# Substitutions in a minibinder for a DUF4174 protein

The target is a DUF4174 domain-containing protein from Cytophagales.

Target sequence: MEIPAPPLLDQYQWKNRLLLLYAPDEEDESYRNQSRELQKQERGLQQRDLLTFHIFGDKIVLPDGKILGQTDARDLRQHYVIPPKETAILLIGKDGGEKLRSRDLLTTERLFQTIDAMPMRRQEMREQE

Starting binder sequence: MLTPRERKRLIQLGYRILRILRKLEERARRTGINAERILRFVQREREALKRIAEKYGITHMFS

Predicted complex (target, then binder):
């Protein structure tokens, strides 16, 4: 039985793919490197309907910049089984399923290759032609 | 139980419906015209499609 997405993320199902970027805090170097890597390809993220959530020990920064508190951050870490002191990035498909998880730097090349192999992404690309 | 041909058609219909819903949502947000009603309609339709996809075991085709 598949575990349903947390209520916070329900609104994005079937609309967006999600990147959940976890870190202990904003100063973590691995987090900063990963964030910088994603910023290089903002258009590519947008073309794939990707939204990025930044999840820290004490808060979540939503894609629109709004901030949620410690309880929401803890709930998401528990749902996706992420230790509080770990930096990681998770890819969630439009269907709400976890597709990729990495504690190492995830390049936009690998990220886009993973997404572009998905059945619905292939259909989206055909429709854009 | 769906035949392979029926399954393919259902998946293709789902893709078309989601594309239409996305365009309708984008138009409603851009123009503001009937936006609350249209966005609510789009959400209901996505939920209905989700239930159908779950029923026939094809949710993963919409990743």
């Amino acid at each position: 039985m598949e575990i349903p997405a947390p209520p916070l993320l329900d609104q994005y199902q079937w609309k967006n793919r999600l990147l959940l970027l976890y870190a202990p805090d904003e100063e973590d170097e691995s987090y900063r490197n990963q964030s910088r890597e994603l910023q290089k390809q903002e258009r590519g993220l947008q073309q794939r309907d990707l939204l990025t959530f930044h999840i820290f020990g004490d808060k979540i920064v939503l894609p629109d910049g709004k901030i949620l508190g410690q309880t929401d951050a803890r709930d998401l870490r528990q749902h996706y089984v992420i230790p509080p002191k770990e930096t990681a990035i998770l890819l969630i498909g439009k269907d709400g399923g976890e597709k990729l998880r990495s504690r190492d730097l995830l390049t936009t090349e690998r990220l886009f290759q993973t997404i572009d192999a998905m059945p619905m992404r292939r259909q989206e690309m055909r429709e854009q032609e | 139980m769906l035949t392979p041909r029926e399954r393919k058609r259902l998946i293709q219909l789902g893709y078309r419906i989601l594309r239409i819903l996305r365009k309708l949502e984008e138009r409603a947000r851009r123009t503001g015209i009937n936006a609350e009603r249209i966005l609510r309609f789009v959400q209901r339709e996505r939920e209905a499609l989700k239930r159908i996809a779950e029923k026939y075991g094809i949710t993963h085709m919409f990743s």

Binding has not been measured; all structures and outcomes here are computational predictions.

## H60→N

Binder H60, in helix 3, only grazes target D95. Is the H60→N mutant predicted to bind better than, worse than, or the same as its parent (the best design so far, here the starting binder)?

Prediction: Far worse. The mutant cannot be placed reliably on the target, and the histidine's faint contact does not explain so large a loss.

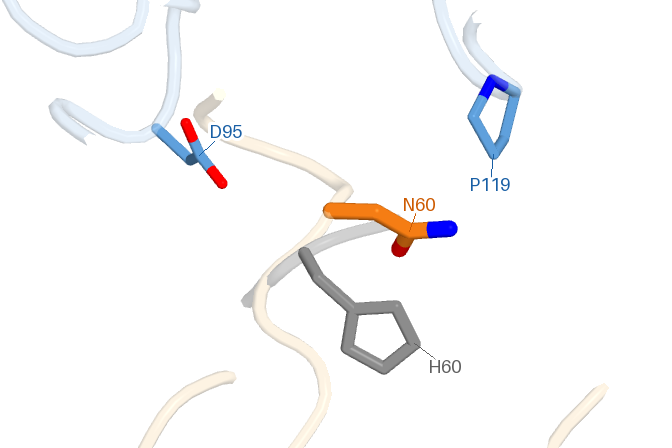
H60→N overlaid on the parent's pose near target D95 and P119, with the old side chain gray, the new one orange and target residues blue. The close-ups each come from a single predicted structure, whose polar contacts are dashed; some don't hold up in repeat predictions, and the text doesn't count them.

## F62→M

Binder F62, in helix 3, rests against target W14 and M120 and shares a backbone hydrogen bond with target D95. Is the F62→M mutant expected to be a stronger binder?

Prediction: No, much weaker. No dependable binding arrangement emerges. Flexible methionine is hydrophobic, but probably cannot replace the ring's broad, rigid surface.

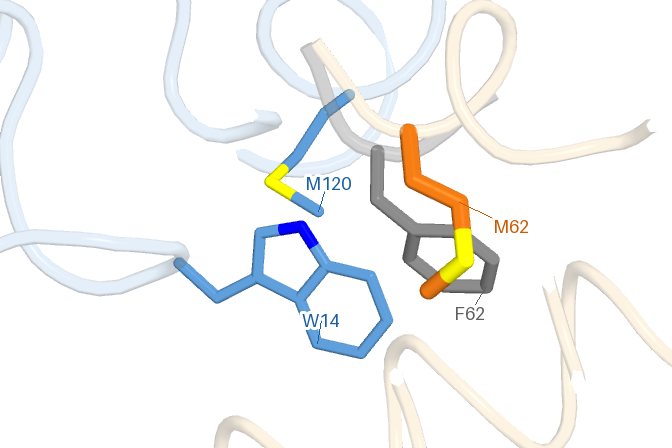
F62→M with target W14 and M120.

## R46→Y and S63→Y

Binder R46, in helix 2, lies against target W14 and the like-charged K15. The binder's terminal S63 hydrogen-bonds through its backbone to target R17 and K94. Are R46→Y and S63→Y together deleterious to modelled binding?

Prediction: Yes, severely. The binder's position becomes uncertain. Either bulky ring might crowd the interface, but this mutant cannot separate their effects.

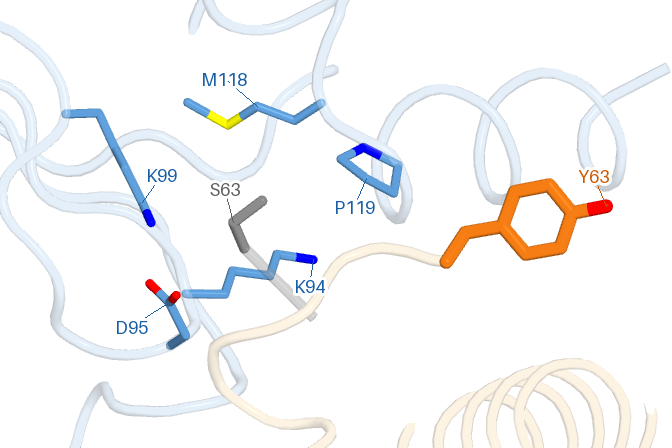
S63→Y overlaid on the parent's pose, with target K94, D95, K99, M118 and P119.

## R46→K

Binder R46 touches target W14 while holding a positive charge near target K15. Does R46→K make the predicted association less stable?

Prediction: No, stability is about the same, and the parent is kept. Lysine only brushes target Q13, W14 and K15. It remains positive, so it presumably does little to resolve the charge mismatch.

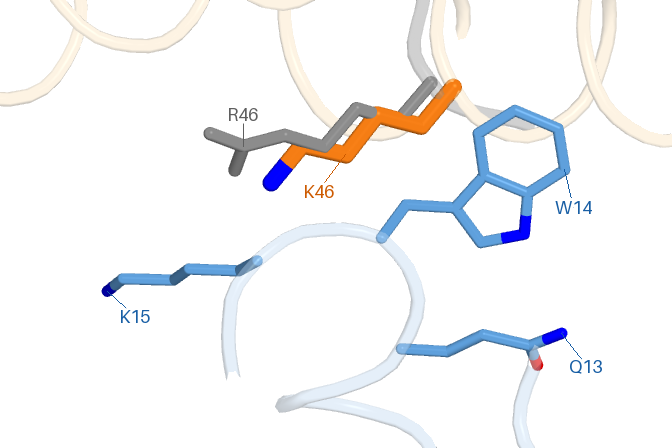
R46→K with target Q13, W14 and K15.

## R19→Q and K50→E

Binder R19, in helix 1, forms a salt bridge with target E127. Binder K50, in helix 2, touches target Q13 and W14, hydrogen-bonding to the former. With R19→Q and K50→E, is computed binding better, worse or unchanged?

Prediction: Much worse. There is no well-defined complex. Losing the salt bridge is a plausible cause, though the charge reversal at binder position 50 could also contribute.

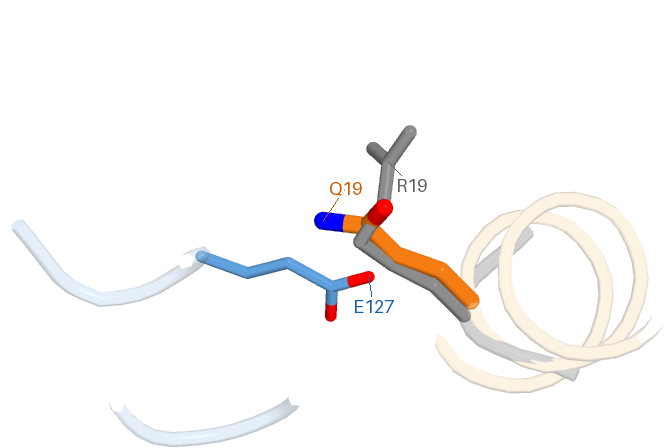
R19→Q overlaid on the parent's pose, with target E127.

## L18→R and R19→E

In binder helix 1, L18 nestles against target W14 and M120, while R19 pairs with target E127. Do L18→R and R19→E give a stronger predicted binder?

Prediction: No, a far weaker one. The mutant has no reliable placement. One substitution brings charge to a hydrophobic patch and the other sets an acid opposite an acid; either could be responsible.

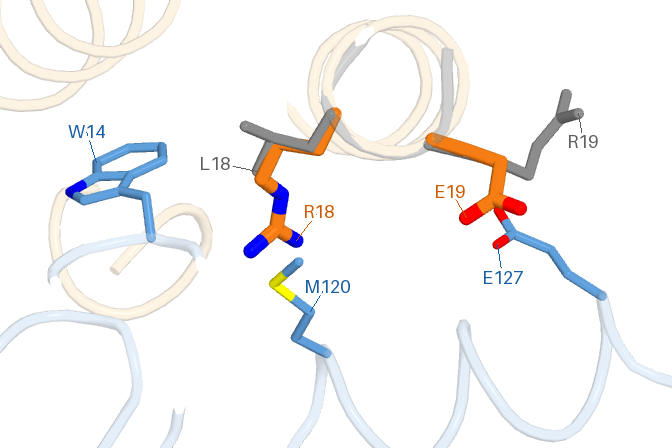
L18→R and R19→E overlaid on the parent's pose, with target W14, M120 and E127.

## R19→Y

Binder R19 both lies along target E127 and complements its charge. Is R19→Y expected to be deleterious to binding?

Prediction: Yes, deleterious. Tyrosine still touches target E127 but cannot form the salt bridge, suggesting that charge pairing matters beyond simple contact.

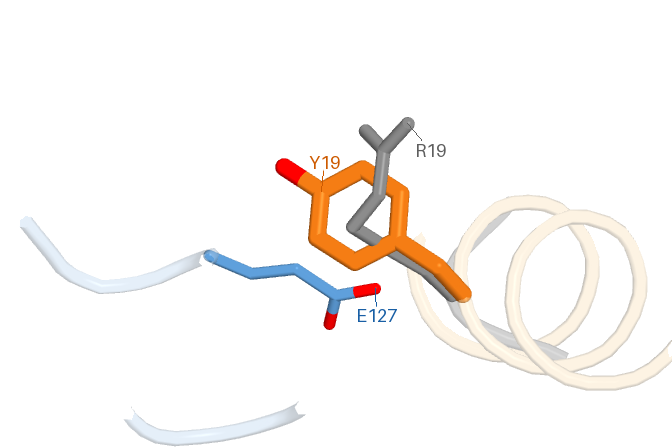
R19→Y with target E127.

## K50→R

Binder K50 leans on target Q13 and W14, with a hydrogen bond to Q13. Does K50→R destabilize the modelled complex?

Prediction: No, it is about as stable, so the parent stays. Arginine reproduces those contacts, and one long, positive side chain apparently serves as well as the other.

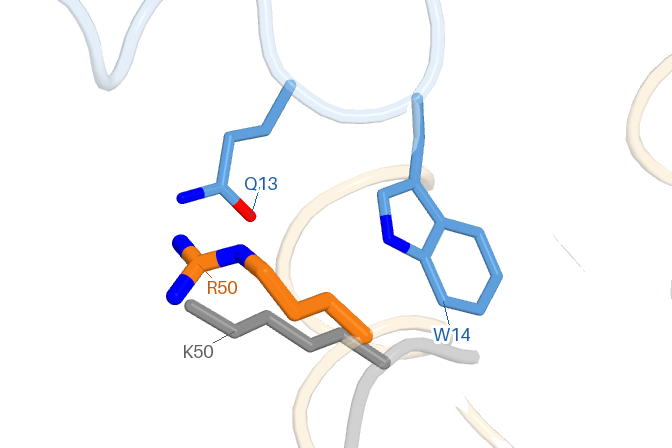
K50→R with target Q13 and W14.

## A53→G

Binder A53, in helix 2, sits against target W14. Is the A53→G mutant predicted to bind better, worse or the same?

Prediction: Far worse. Its position on the target is unresolved. Glycine removes the methyl group and frees the backbone, which may cost both packing and helix stability.

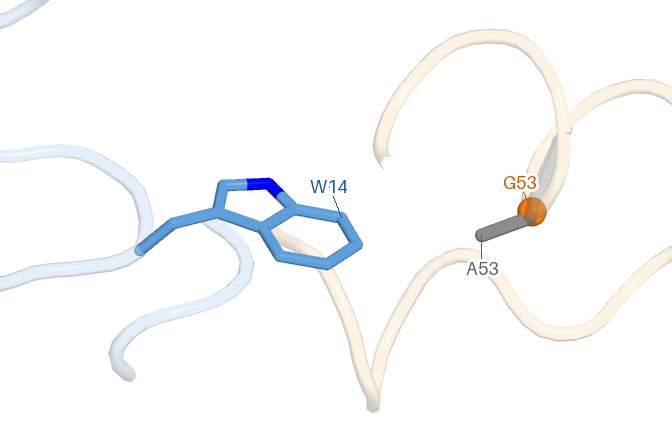
A53→G overlaid on the parent's pose, with target W14.

## R46→H

Binder R46 contacts target W14 and K15, placing two positive charges close together. Is the R46→H mutant a stronger binder in the model?

Prediction: Yes, stronger, and it becomes the parent. Histidine keeps both contacts and, being mostly neutral, probably relieves a repulsion that arginine and lysine share. The gain comes even though binder K50 loses its hydrogen bond to target Q13 and binder A53 loses contact with target W14.

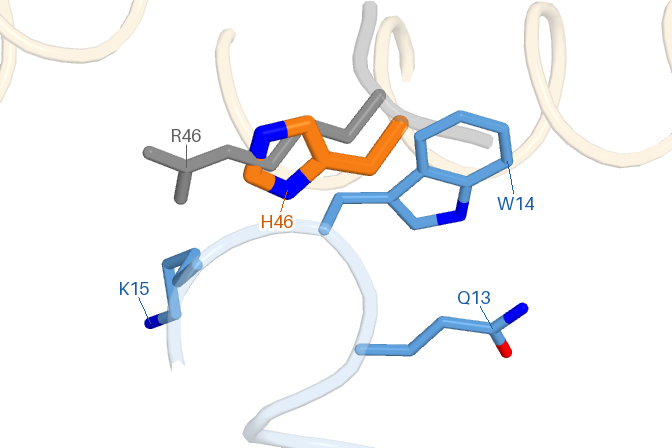
R46→H with target Q13, W14 and K15.

## K50→Q and M61→E

Binder K50 now simply rests on target Q13 and W14, while binder M61, in helix 3, touches target P119. Are K50→Q and M61→E deleterious to predicted binding?

Prediction: No, they are advantageous, and both join H46 in the parent. Binder Q50 touches target W14, while binder E61 only skims target P119 and M120. A less positive binder may suit this lysine-bearing site, but neither substitution can be credited alone.

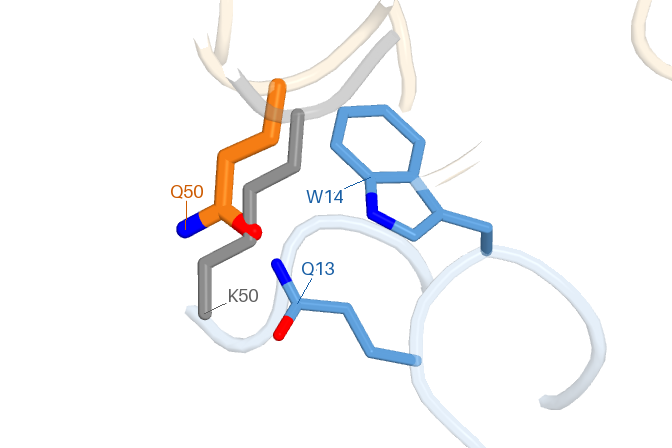
K50→Q with target Q13 and W14.

## H46→R

Binder H46 lies against target W14 and K15. Does H46→R make the computed association less stable?

Prediction: Yes, less stable, so histidine stays. Arginine keeps both contacts, and binder A53 again touches target W14, but positive charge returns beside target K15. This supports repulsion as the explanation.

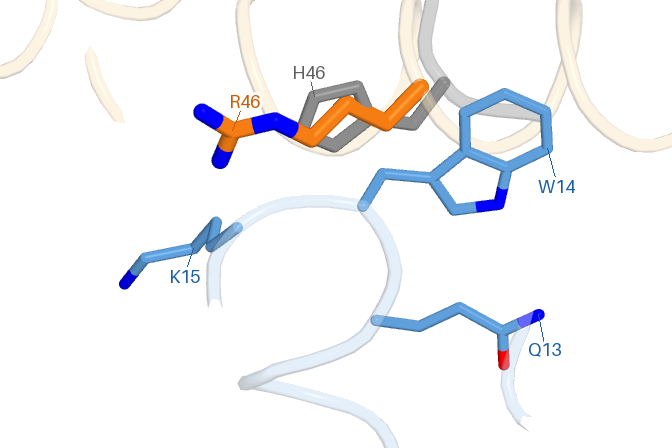
H46→R with target Q13, W14 and K15.

## L18→K and R22→H

Binder L18 contacts target W14 and M120. One helical turn away, binder R22 forms a salt bridge with target D49, close to the positive target K94. Do L18→K and R22→H leave expected binding better, worse or the same?

Prediction: Much worse. Lysine keeps leucine's contacts but brings like charge near target K94, and histidine makes no lasting contact. Both the new repulsion and the lost salt bridge may contribute.

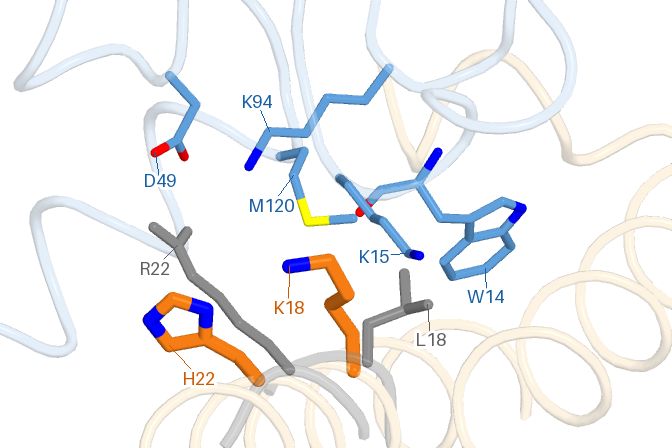
L18→K and R22→H with target W14, K15, D49, K94 and M120.

## Q50→V

Binder Q50 rests on target W14. Is the Q50→V mutant predicted to bind more strongly?

Prediction: No, more weakly. Valine touches target Q13 and W14; that tryptophan regains contact with binder A53 but loses it with binder H46. The short, branched side chain may shift how helix 2 sits.

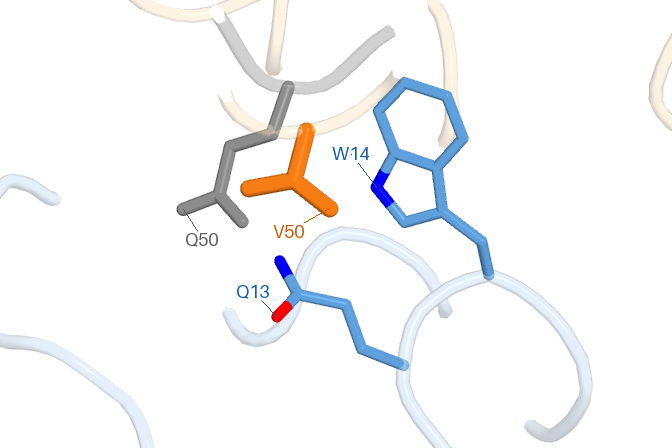
Q50→V with target Q13 and W14.

## L18→M

Binder L18 meets the hydrophobic side chains of target W14 and M120. Is L18→M deleterious to computed binding?

Prediction: Yes, deleterious. Methionine keeps both contacts, but binder F62 loses touch with target M120. The longer side chain may disturb neighboring packing.

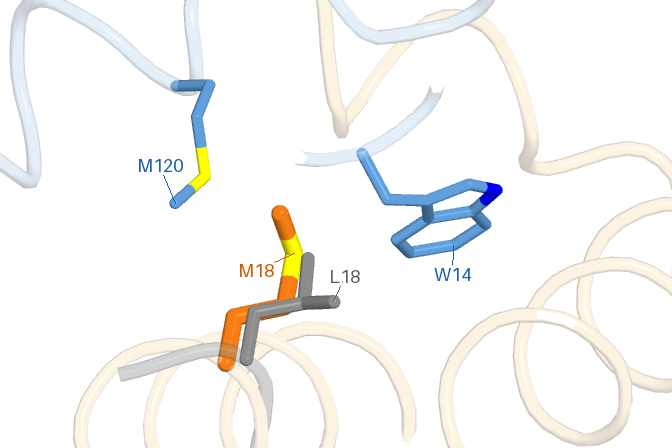
L18→M with target W14 and M120.

## E25→K and L49→H

Binder E25, in helix 1, forms a salt bridge with target K15, and binder L49, in helix 2, presses against target W14. Do E25→K and L49→H make the modelled association less stable?

Prediction: Yes, far less stable. No reliable complex emerges. Likely causes are a salt bridge turned repulsive, a polar ring in a hydrophobic contact, or both.

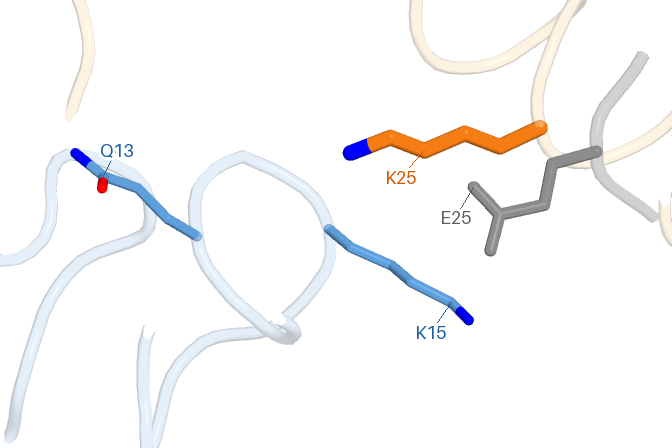
E25→K with target Q13 and K15.

## S63→Y

Binder S63 makes backbone hydrogen bonds to target R17 and K94 and, in this parent, touches target M118. Is predicted binding better, worse or the same with S63→Y alone?

Prediction: Far worse. The binder's placement is again uncertain, this time without R46→Y. Tyrosine is probably too large to let the chain's end settle into its hydrogen bonds.

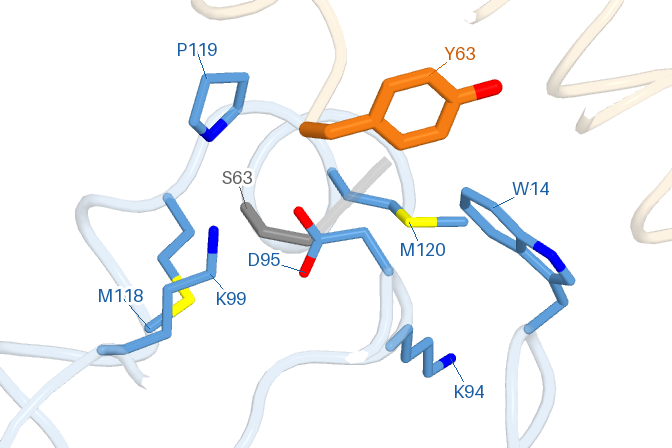
S63→Y with target W14, K94, D95, K99, M118, P119 and M120.

## L18→N

Binder L18 sits against target W14 and M120. Is the L18→N mutant expected to be a stronger binder?

Prediction: Yes, stronger, and it becomes the parent. Asparagine gives up target M120 but still touches target W14 and hydrogen-bonds to its backbone. Binder Q50 also gains contact with target Q13 and hydrogen bonds to target W14 and the backbone of target D95. These polar interactions apparently outweigh the lost hydrophobic contact.

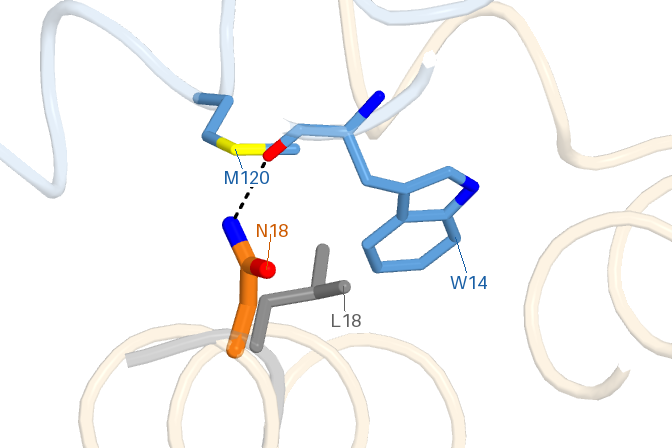
L18→N with target W14 and M120.

## L18→N, R46→H, K50→Q and M61→E together

The best design carries these four substitutions and is predicted to bind far better than the starting binder, with a confidently modelled interface.

Final sequence: MLTPRERKRLIQLGYRINRILRKLEERARRTGINAERILRFVQREHEALQRIAEKYGITHEFS

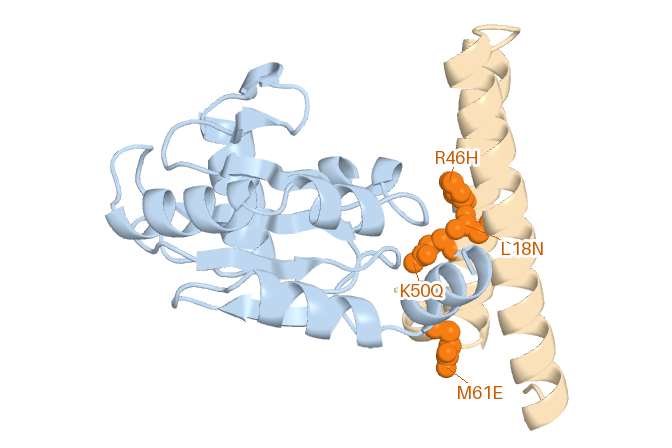
The whole final complex, with the target pale blue, the binder pale orange and side chains that differ from the start as orange spheres.

## What this target wants from a binder

The predictions favor surrounding target W14 with both hydrophobic and neutral polar side chains. On the binder, that means an aromatic ring at 62, a short amide at 18 that bonds to the target's backbone, and histidine rather than a positive residue at 46. Binder Q50 adds hydrogen bonds and L49 adds packing, though glutamine arrives only alongside M61→E and leucine is never replaced alone. Binder Y15 touches target M120 and Q123 but is untested.

Around this center, the predictions favor keeping the salt bridges from binder R19, R22 and E25 to target E127, D49 and K15, respectively; only the first is tested in isolation. A small residue at binder position 63 appears to suit the terminal backbone hydrogen bonds.

They disfavor glycine at binder position 53, methionine at 18 or 62, valine at 50, tyrosine at 19 or 63 and, for unclear reasons, asparagine at 60. Positive charge at 18 also looks unfavorable, although that evidence comes only from paired substitutions.